Designing a minibinder for a TnsA endonuclease N-terminal domain-containing protein

The target is a TnsA endonuclease N-terminal domain-containing protein from Burkholderiales.

Target sequence: MVHWESLLERDAIYHFEYHPLVISYQEQPSIEIYYDALGKQHRYFPDFRLNLMDGSEIYIEVKPARFLATKKVQEKLQAVATRFEEQARQFRVMTEVEIRRQPLFANLIQIHKSSKRAAQIEPDTQMIKTLSGGPRWTLSDLCKKLLGIGQVLRLVRSKHLRVNLEASLSDDTEVWLADAHGGCNGSFYI

Starting binder: MNDLTAYLLFVLFVQPPLKNALTPEEAEFVSRLRKEFYDEKKSPSEEEFKRLEEIYERARRALQ

Predicted structure:
């Protein structure tokens, strides 16, 4: 049975899977130690660890915002964050405020659903080789060339194309070949 | 309102990178509201909440 916190964690995973700079992530990656105000040692279990393209890591706690209003929860998360900071390690709490912000979240869902349903007739690298008119297109042009938005979003998912996911997608949306100089990098705040 | 207040106080007081983007005056303002919210169970006024939101948006833009 899926717990409400598990649903929010699932929603956070869409961020990790489609973020162009996240290489991989691990669920329940470690047992961490932190100290309360009295110096007592406690265990803490992060929800995720992200591995980024630059070799760095970010540990994630997914927490509904309403729990941050509880003083005990706030103090615990502060002690955990302080411990990570002392170790020069990255720690972030993500709430539904970040996770479900629009239009980003709707765009991530569209990538997930549309690219999942699009039939892959040839490898993504082959499809990229046959594209002309780059390194920048409008979304409308690419949909015509690739015979549907699902094929375009499959190439965004595979990180061959980049698009600004913080804005609504429209016919005029610019889509860039990945690694094109001066183009959209596709990054968004986590 | 309490959910969003708690969120803003956390990311502006506890969590890098936003907490590190605050001026000393902004940090003092956030610290005071945090004590009021958690120790005295006093929510920010409408004006104070608006300022929290403005600090949050400024700090976010500065990081992009």
């Amino acid at each position: 049975m899926v717990h409400w916190e598990s649903l929010l964690e699932r929603d956070a995973i869409y961020h990790f899977e489609y973020h162009p700079l996240v290489i991989s992530y691990q669920e329940q990656p470690s047992i961490e130690i932190y100290y309360d105000a009295l110096g007592k040692q406690h265990r803490y279990f992060p929800d995720f660890r992200l591995n980024l393209m630059d070799g760095s890591e970010i540990y994630i706690e997914v927490k509904p915002a309403r729990f941050l209003a509880t003083k005990k929860v706030q103090e615990k998360l502060q002690a955990v964050a302080t411990r990570f900071e002392e170790q020069a390690r990255q720690f972030r709490v993500m709430t539904e405020v970040e996770i479900r912000r629009q239009p980003l979240f709707a765009n991530l869902i569209q990538i997930h659903k549309s690219s999942k349903r699009a039939a892959q007739i040839e490898p993504d690298t082959q499809m990229i080789k046959t594209l002309s008119g780059g390194p920048r297109w409008t979304l409308s042009d690419l949909c015509k060339k690739l015979l549907g938005i699902g094929q375009v979003l499959r190439l965004v998912r595979s990180k061959h194309l980049r698009v600004n996911l913080e804005a609504s997608l429209s016919d005029d949306t610019e889509v860039w070949l990945a690694d094109a100089h001066g183009g959209c990098n596709g990054s968004f705040y986590i | 309102m309490n959910d969003l207040t708690a969120y803003l106080l956390f990311v502006l007081f506890v969590q890098p990178p936003l907490k590190n983007a605050l001026t000393p005056e902004e940090a003092e303002f956030v610290s005071r509201l945090r004590k009021e919210f958690y120790d005295e169970k006093k929510s920010p006024s409408e004006e104070e909440f608006k300022r929290l939101e403005e600090i949050y948006e400024r700090a976010r833009r500065a990081l992009q």

Every structure and outcome here is a computed prediction, and no binding has been measured.

1. The first design changes V14→T in the binder's helix 1 and F37→L in helix 3. The calculation disfavors the pair. T14 rests against the target's Q78 just as valine did, but the shorter L37 loses the hold that the phenylalanine ring had on the target's A69. That loss may be the cost, though the two changes are not tested separately. The starting binder remains the best design so far.

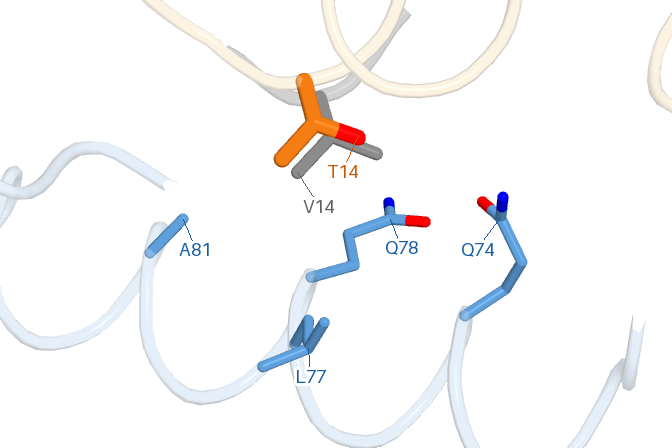
V14→T beside the target's Q74, L77, Q78 and A81, with the old side chain in gray, the new one in orange and target residues in blue. Each close-up shows one of several predicted models, with close polar atoms joined by dashes; the text follows the consensus of the predictions, so the two can differ.

2. Next come F13→H in helix 1 and Q15→R in the loop after it. Together they are strongly disfavored, and both are dropped. H13 hydrogen-bonds to the target's Q78, which phenylalanine only grazed. R15 keeps glutamine's bond to the backbone of target V93, adds one to the backbone of I190 and forms a salt bridge with E98. However, it also puts a positive charge beside the target's R92. Repulsion there could outweigh the new bonds, although H13 may share the blame.

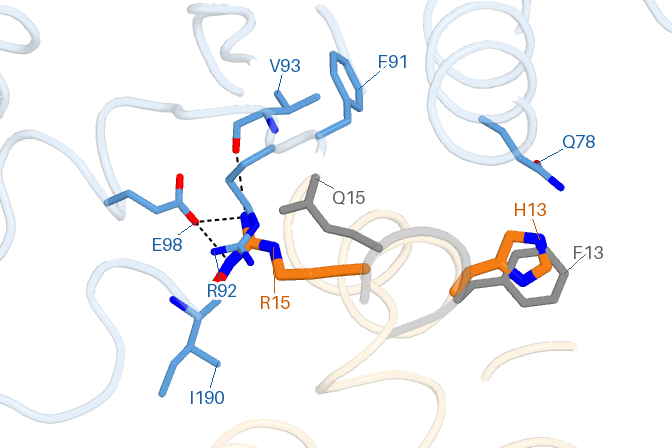
Q15→R and F13→H with the target's Q78, F91, R92, V93, E98 and I190.

3. With L8→F in helix 1, the calculation disfavors the design by a wide margin. Leucine had no stable contact with the target, while the new ring lies against target L68, Q74, L77 and Q78 in a different binding pose. Much of that patch was occupied by the binder's F10, so the ring seems to draw the binder into a poorer arrangement. L8 stays.

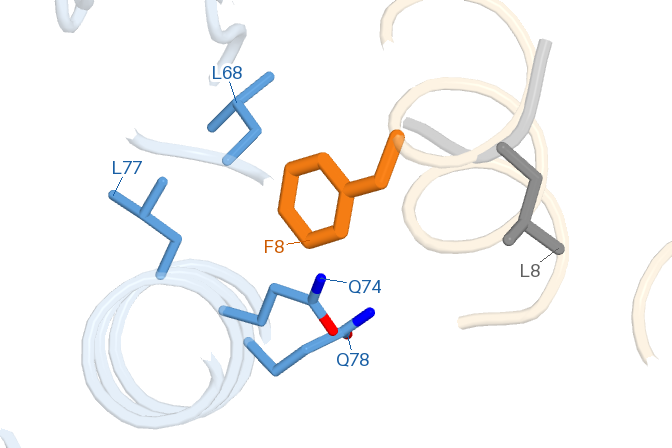
L8→F with the target's L68, Q74, L77 and Q78, the old binder laid onto the new pose.

4. Y7→A, also in helix 1, is favored by the calculation. Tyrosine touched the target's T95, V97 and E98 and hydrogen-bonded to E98, whereas alanine reaches only T95. Other binder residues now make contact, with P17 meeting target R92, Y56 meeting V97 and R60 meeting R101. The bulky ring may have been keeping the surfaces apart, at a cost greater than its own contacts were worth. This becomes the best design so far, and A7 is carried forward.

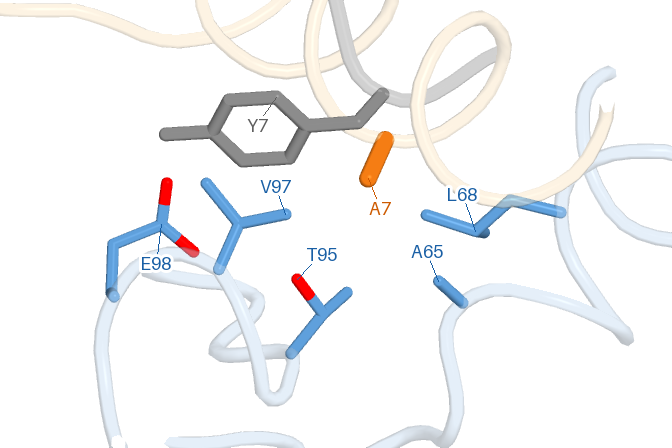
Y7→A with the target's A65, L68, T95, V97 and E98.

5. Near the start of helix 1, D3→G leaves the prediction about level. Aspartate sat against the target's A65 and R66, and glycine, having no side chain, only skims them and A69. The binder's F10 also loses touch with target Q74. Neither loss appears to matter much, but with no gain, D3 is kept.

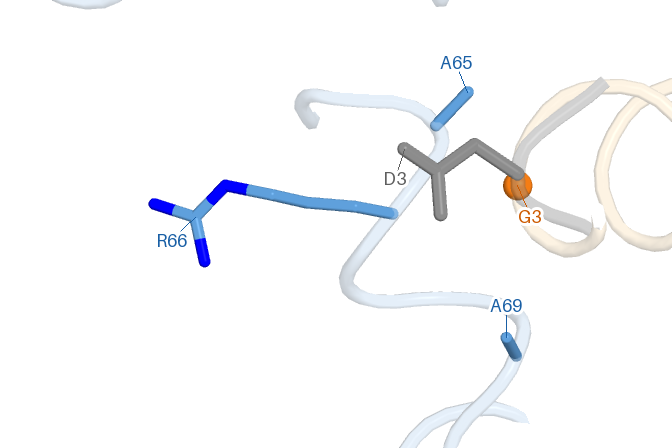
D3→G with the target's A65, R66 and A69.

6. Combining F37→E in helix 3 with R60→K in helix 4 gives a heavily disfavored design. Like leucine before it, E37 fails to hold the target's A69, and its neighbor Y38 loses that contact too. K60 still touches target Y189, but gives up arginine's salt bridge to E166 while remaining near the positive R101. Either change could account for the drop, and neither is kept.

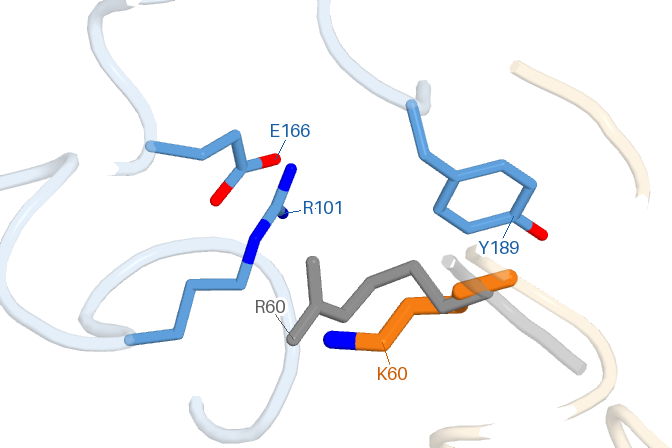
R60→K with the target's R101, E166 and Y189.

7. The single change A6→I in helix 1 is sharply disfavored by the calculation. Alanine's methyl group fitted against the target's L68 and A69, but with isoleucine the binder can no longer be placed reliably. A side chain that branches so close to the backbone probably crowds this tight spot. A6 stays.

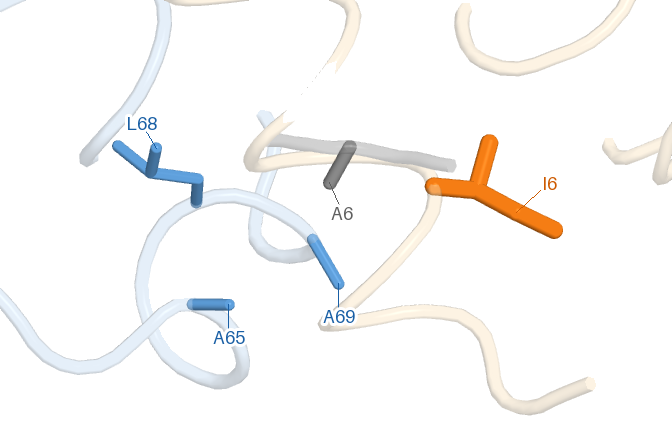
A6→I with the target's A65, L68 and A69, the variant laid onto the earlier design's pose.

8. L8→F returns, now in the binder carrying A7, and is neither favored nor disfavored. The ring settles against the target's V97, which leucine only brushed, and the pose holds. Since Y7→A is all that separates this from design 3, the effect of a change can evidently depend on its neighbor. The best design so far keeps L8.

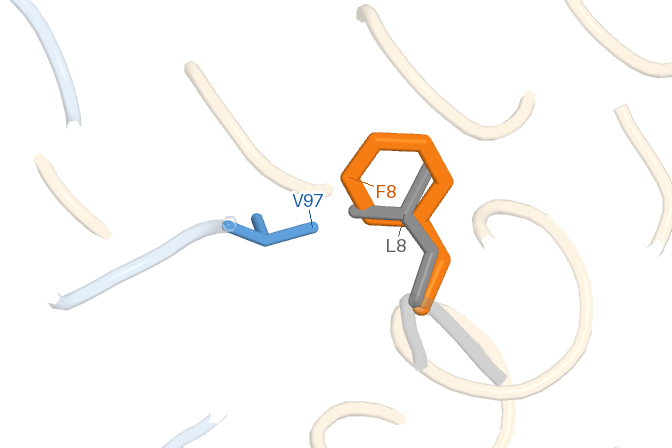
L8→F with the target's V97.

9. This design pairs A6→L with V14→H, both in helix 1, and the calculation disfavors it. L6 keeps alanine's contacts with target L68 and A69 and also reaches R66. H14 hydrogen-bonds to target Q74 and Q78, where valine simply leaned on Q78. Elsewhere, the binder loses K19's salt bridge to target E85, R34's bond to Q78 and F37's contact with A69. One or both larger side chains may be nudging the other helices away, and the pair is discarded.

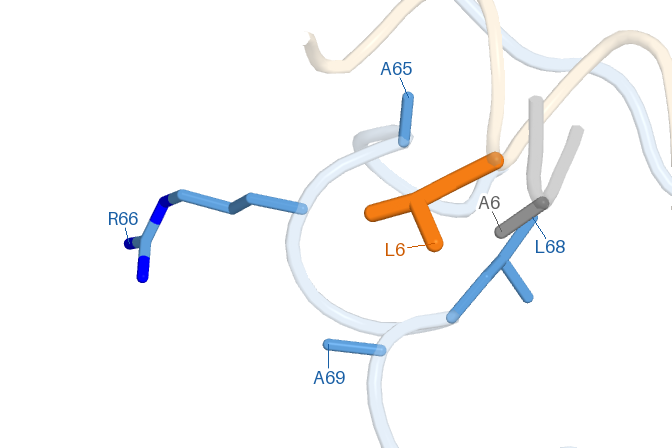
A6→L with the target's A65, R66, L68 and A69.

10. Q15→G in the loop and R34→P in helix 3 come out disfavored together. Glycine gives up glutamine's contact with target R92 and its bond to the backbone of V93. Proline loses arginine's hydrogen bond to target Q78 and may distort the helix, which would fit F37 slipping off target A69. The two effects cannot be separated, and the best design so far is unchanged.

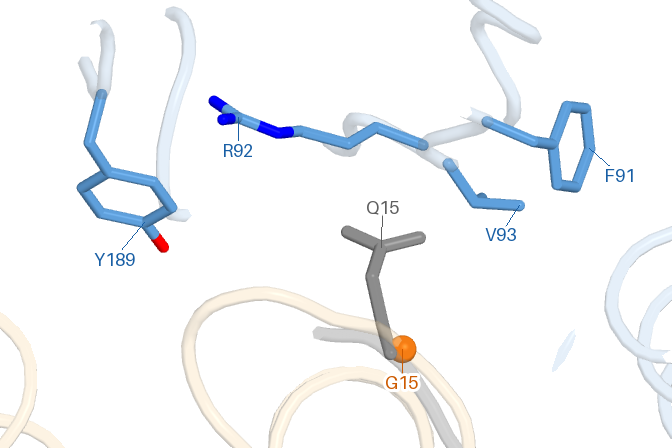
Q15→G with the target's F91, R92, V93 and Y189.

11. Changing R60→Y and L63→F in helix 4 makes little difference to the calculation. Y60 still touches the target's R101 and Y189 and swaps the salt bridge to E166 for a hydrogen bond, while the binder's E57 now pairs with R101. F63 meets Y189 as leucine did. The salt bridge to E166 thus looks replaceable, at least in this combination. Neither change is carried forward.

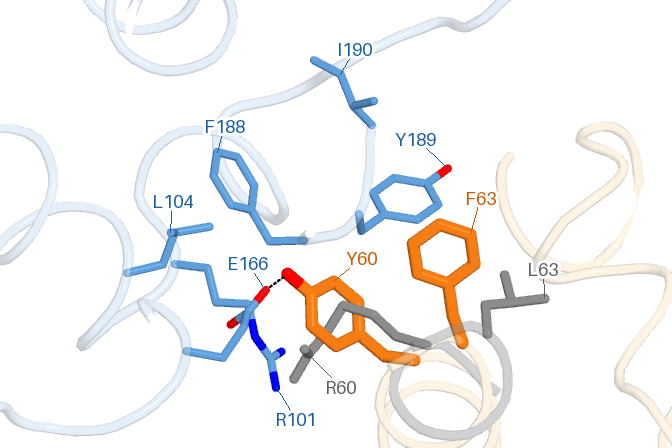
R60→Y and L63→F with the target's R101, L104, E166, F188, Y189 and I190.

12. The next design has V11→Q in helix 1 and R34→K in helix 3, and the calculation favors it. Valine hardly reached the target's V93 and E98. The longer, polar Q11 lies against E98, hydrogen-bonds to Y189 and takes over the bond to V93's backbone from the binder's Q15. K34 loses arginine's bond to target Q78 and makes only glancing contact. Q11 is the likelier source of the gain, though it is not tested alone. Both changes join A7 in the new best design so far.

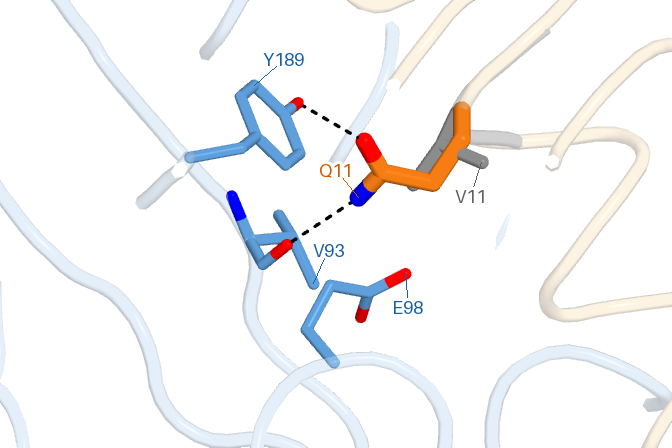
V11→Q with the target's V93, E98 and Y189.

13. For L4→I in helix 1, the calculation shows no real preference. Both side chains only graze the target's V97, so shifting the branch point alters little at the interface. L4 is retained.

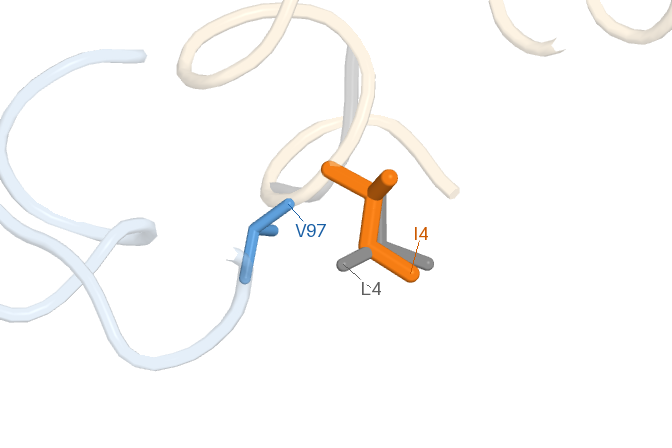
L4→I with the target's V97.

14. F10→L, in the middle of helix 1, is strongly disfavored. Phenylalanine sat among the target's L68, L77, Q78 and V93, and with leucine the model finds no dependable placement for the binder. Leucine is also hydrophobic, so this largely nonpolar patch probably needs the size and flat shape of the ring. F10 stays.

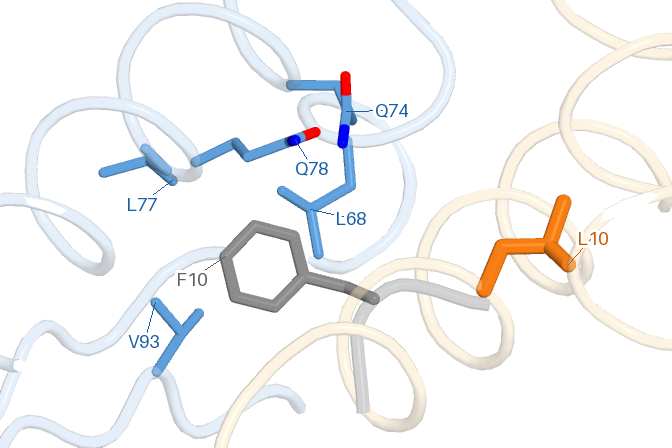
F10→L with the target's L68, Q74, L77, Q78 and V93, the variant laid onto the earlier design's pose.

15. K19→R in helix 2 leaves the outcome essentially unchanged. Arginine forms the same salt bridge with the target's E85 as lysine, suggesting that either positive side chain serves. K19 is kept.

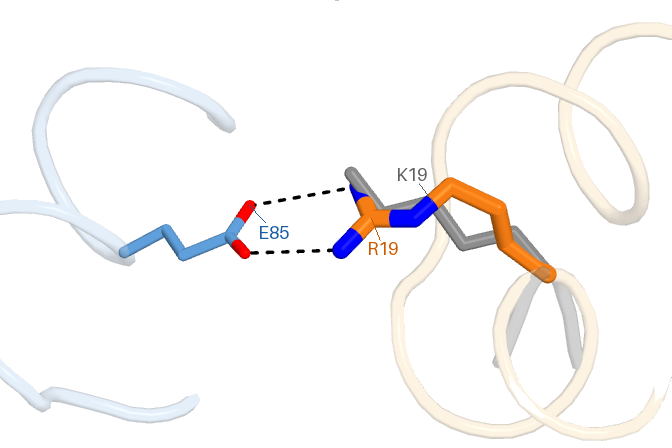
K19→R with the target's E85.

The best design overall is design 12, carrying Y7→A, V11→Q and R34→K. The calculation favors it greatly over the start, and its predicted interface is confident.

Final binder: MNDLTAALLFQLFVQPPLKNALTPEEAEFVSRLKKEFYDEKKSPSEEEFKRLEEIYERARRALQ

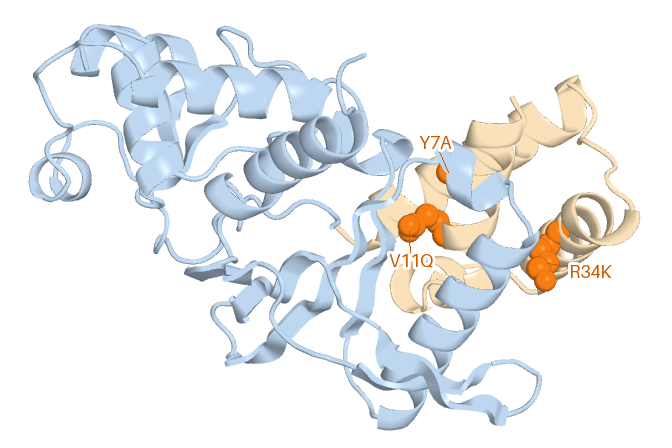
The whole final complex, with the target in pale blue, the binder in pale orange and side chains that differ from the start as orange spheres.

The predictions favor a binder whose helix 1 fits closely to this target. They call for phenylalanine at binder position 10 against target L68, L77 and V93, and alanine at 6 and 7, facing L68 and A69 on one side and T95 and V97 on the other. Glutamine at 11, bonding to the target's V93 backbone and Y189, belongs to the favored combination. Around this core, the modelled interface uses the binder's Q15 beside target R92, F37 and Y38 near A69, a positive residue at 19 for E85, D39 for K71, and a side chain at 60 that can bond to E166. Binder positions 3 and 4 tolerate the changes tried.

The predictions argue against isoleucine at binder position 6, tyrosine at 7 and leucine at 10, and against phenylalanine at 8 while Y7 is present. Less certainly, because these changes came in pairs, they also discourage replacing V14, Q15 or F37, and especially placing a positive charge at 15 next to the target's R92.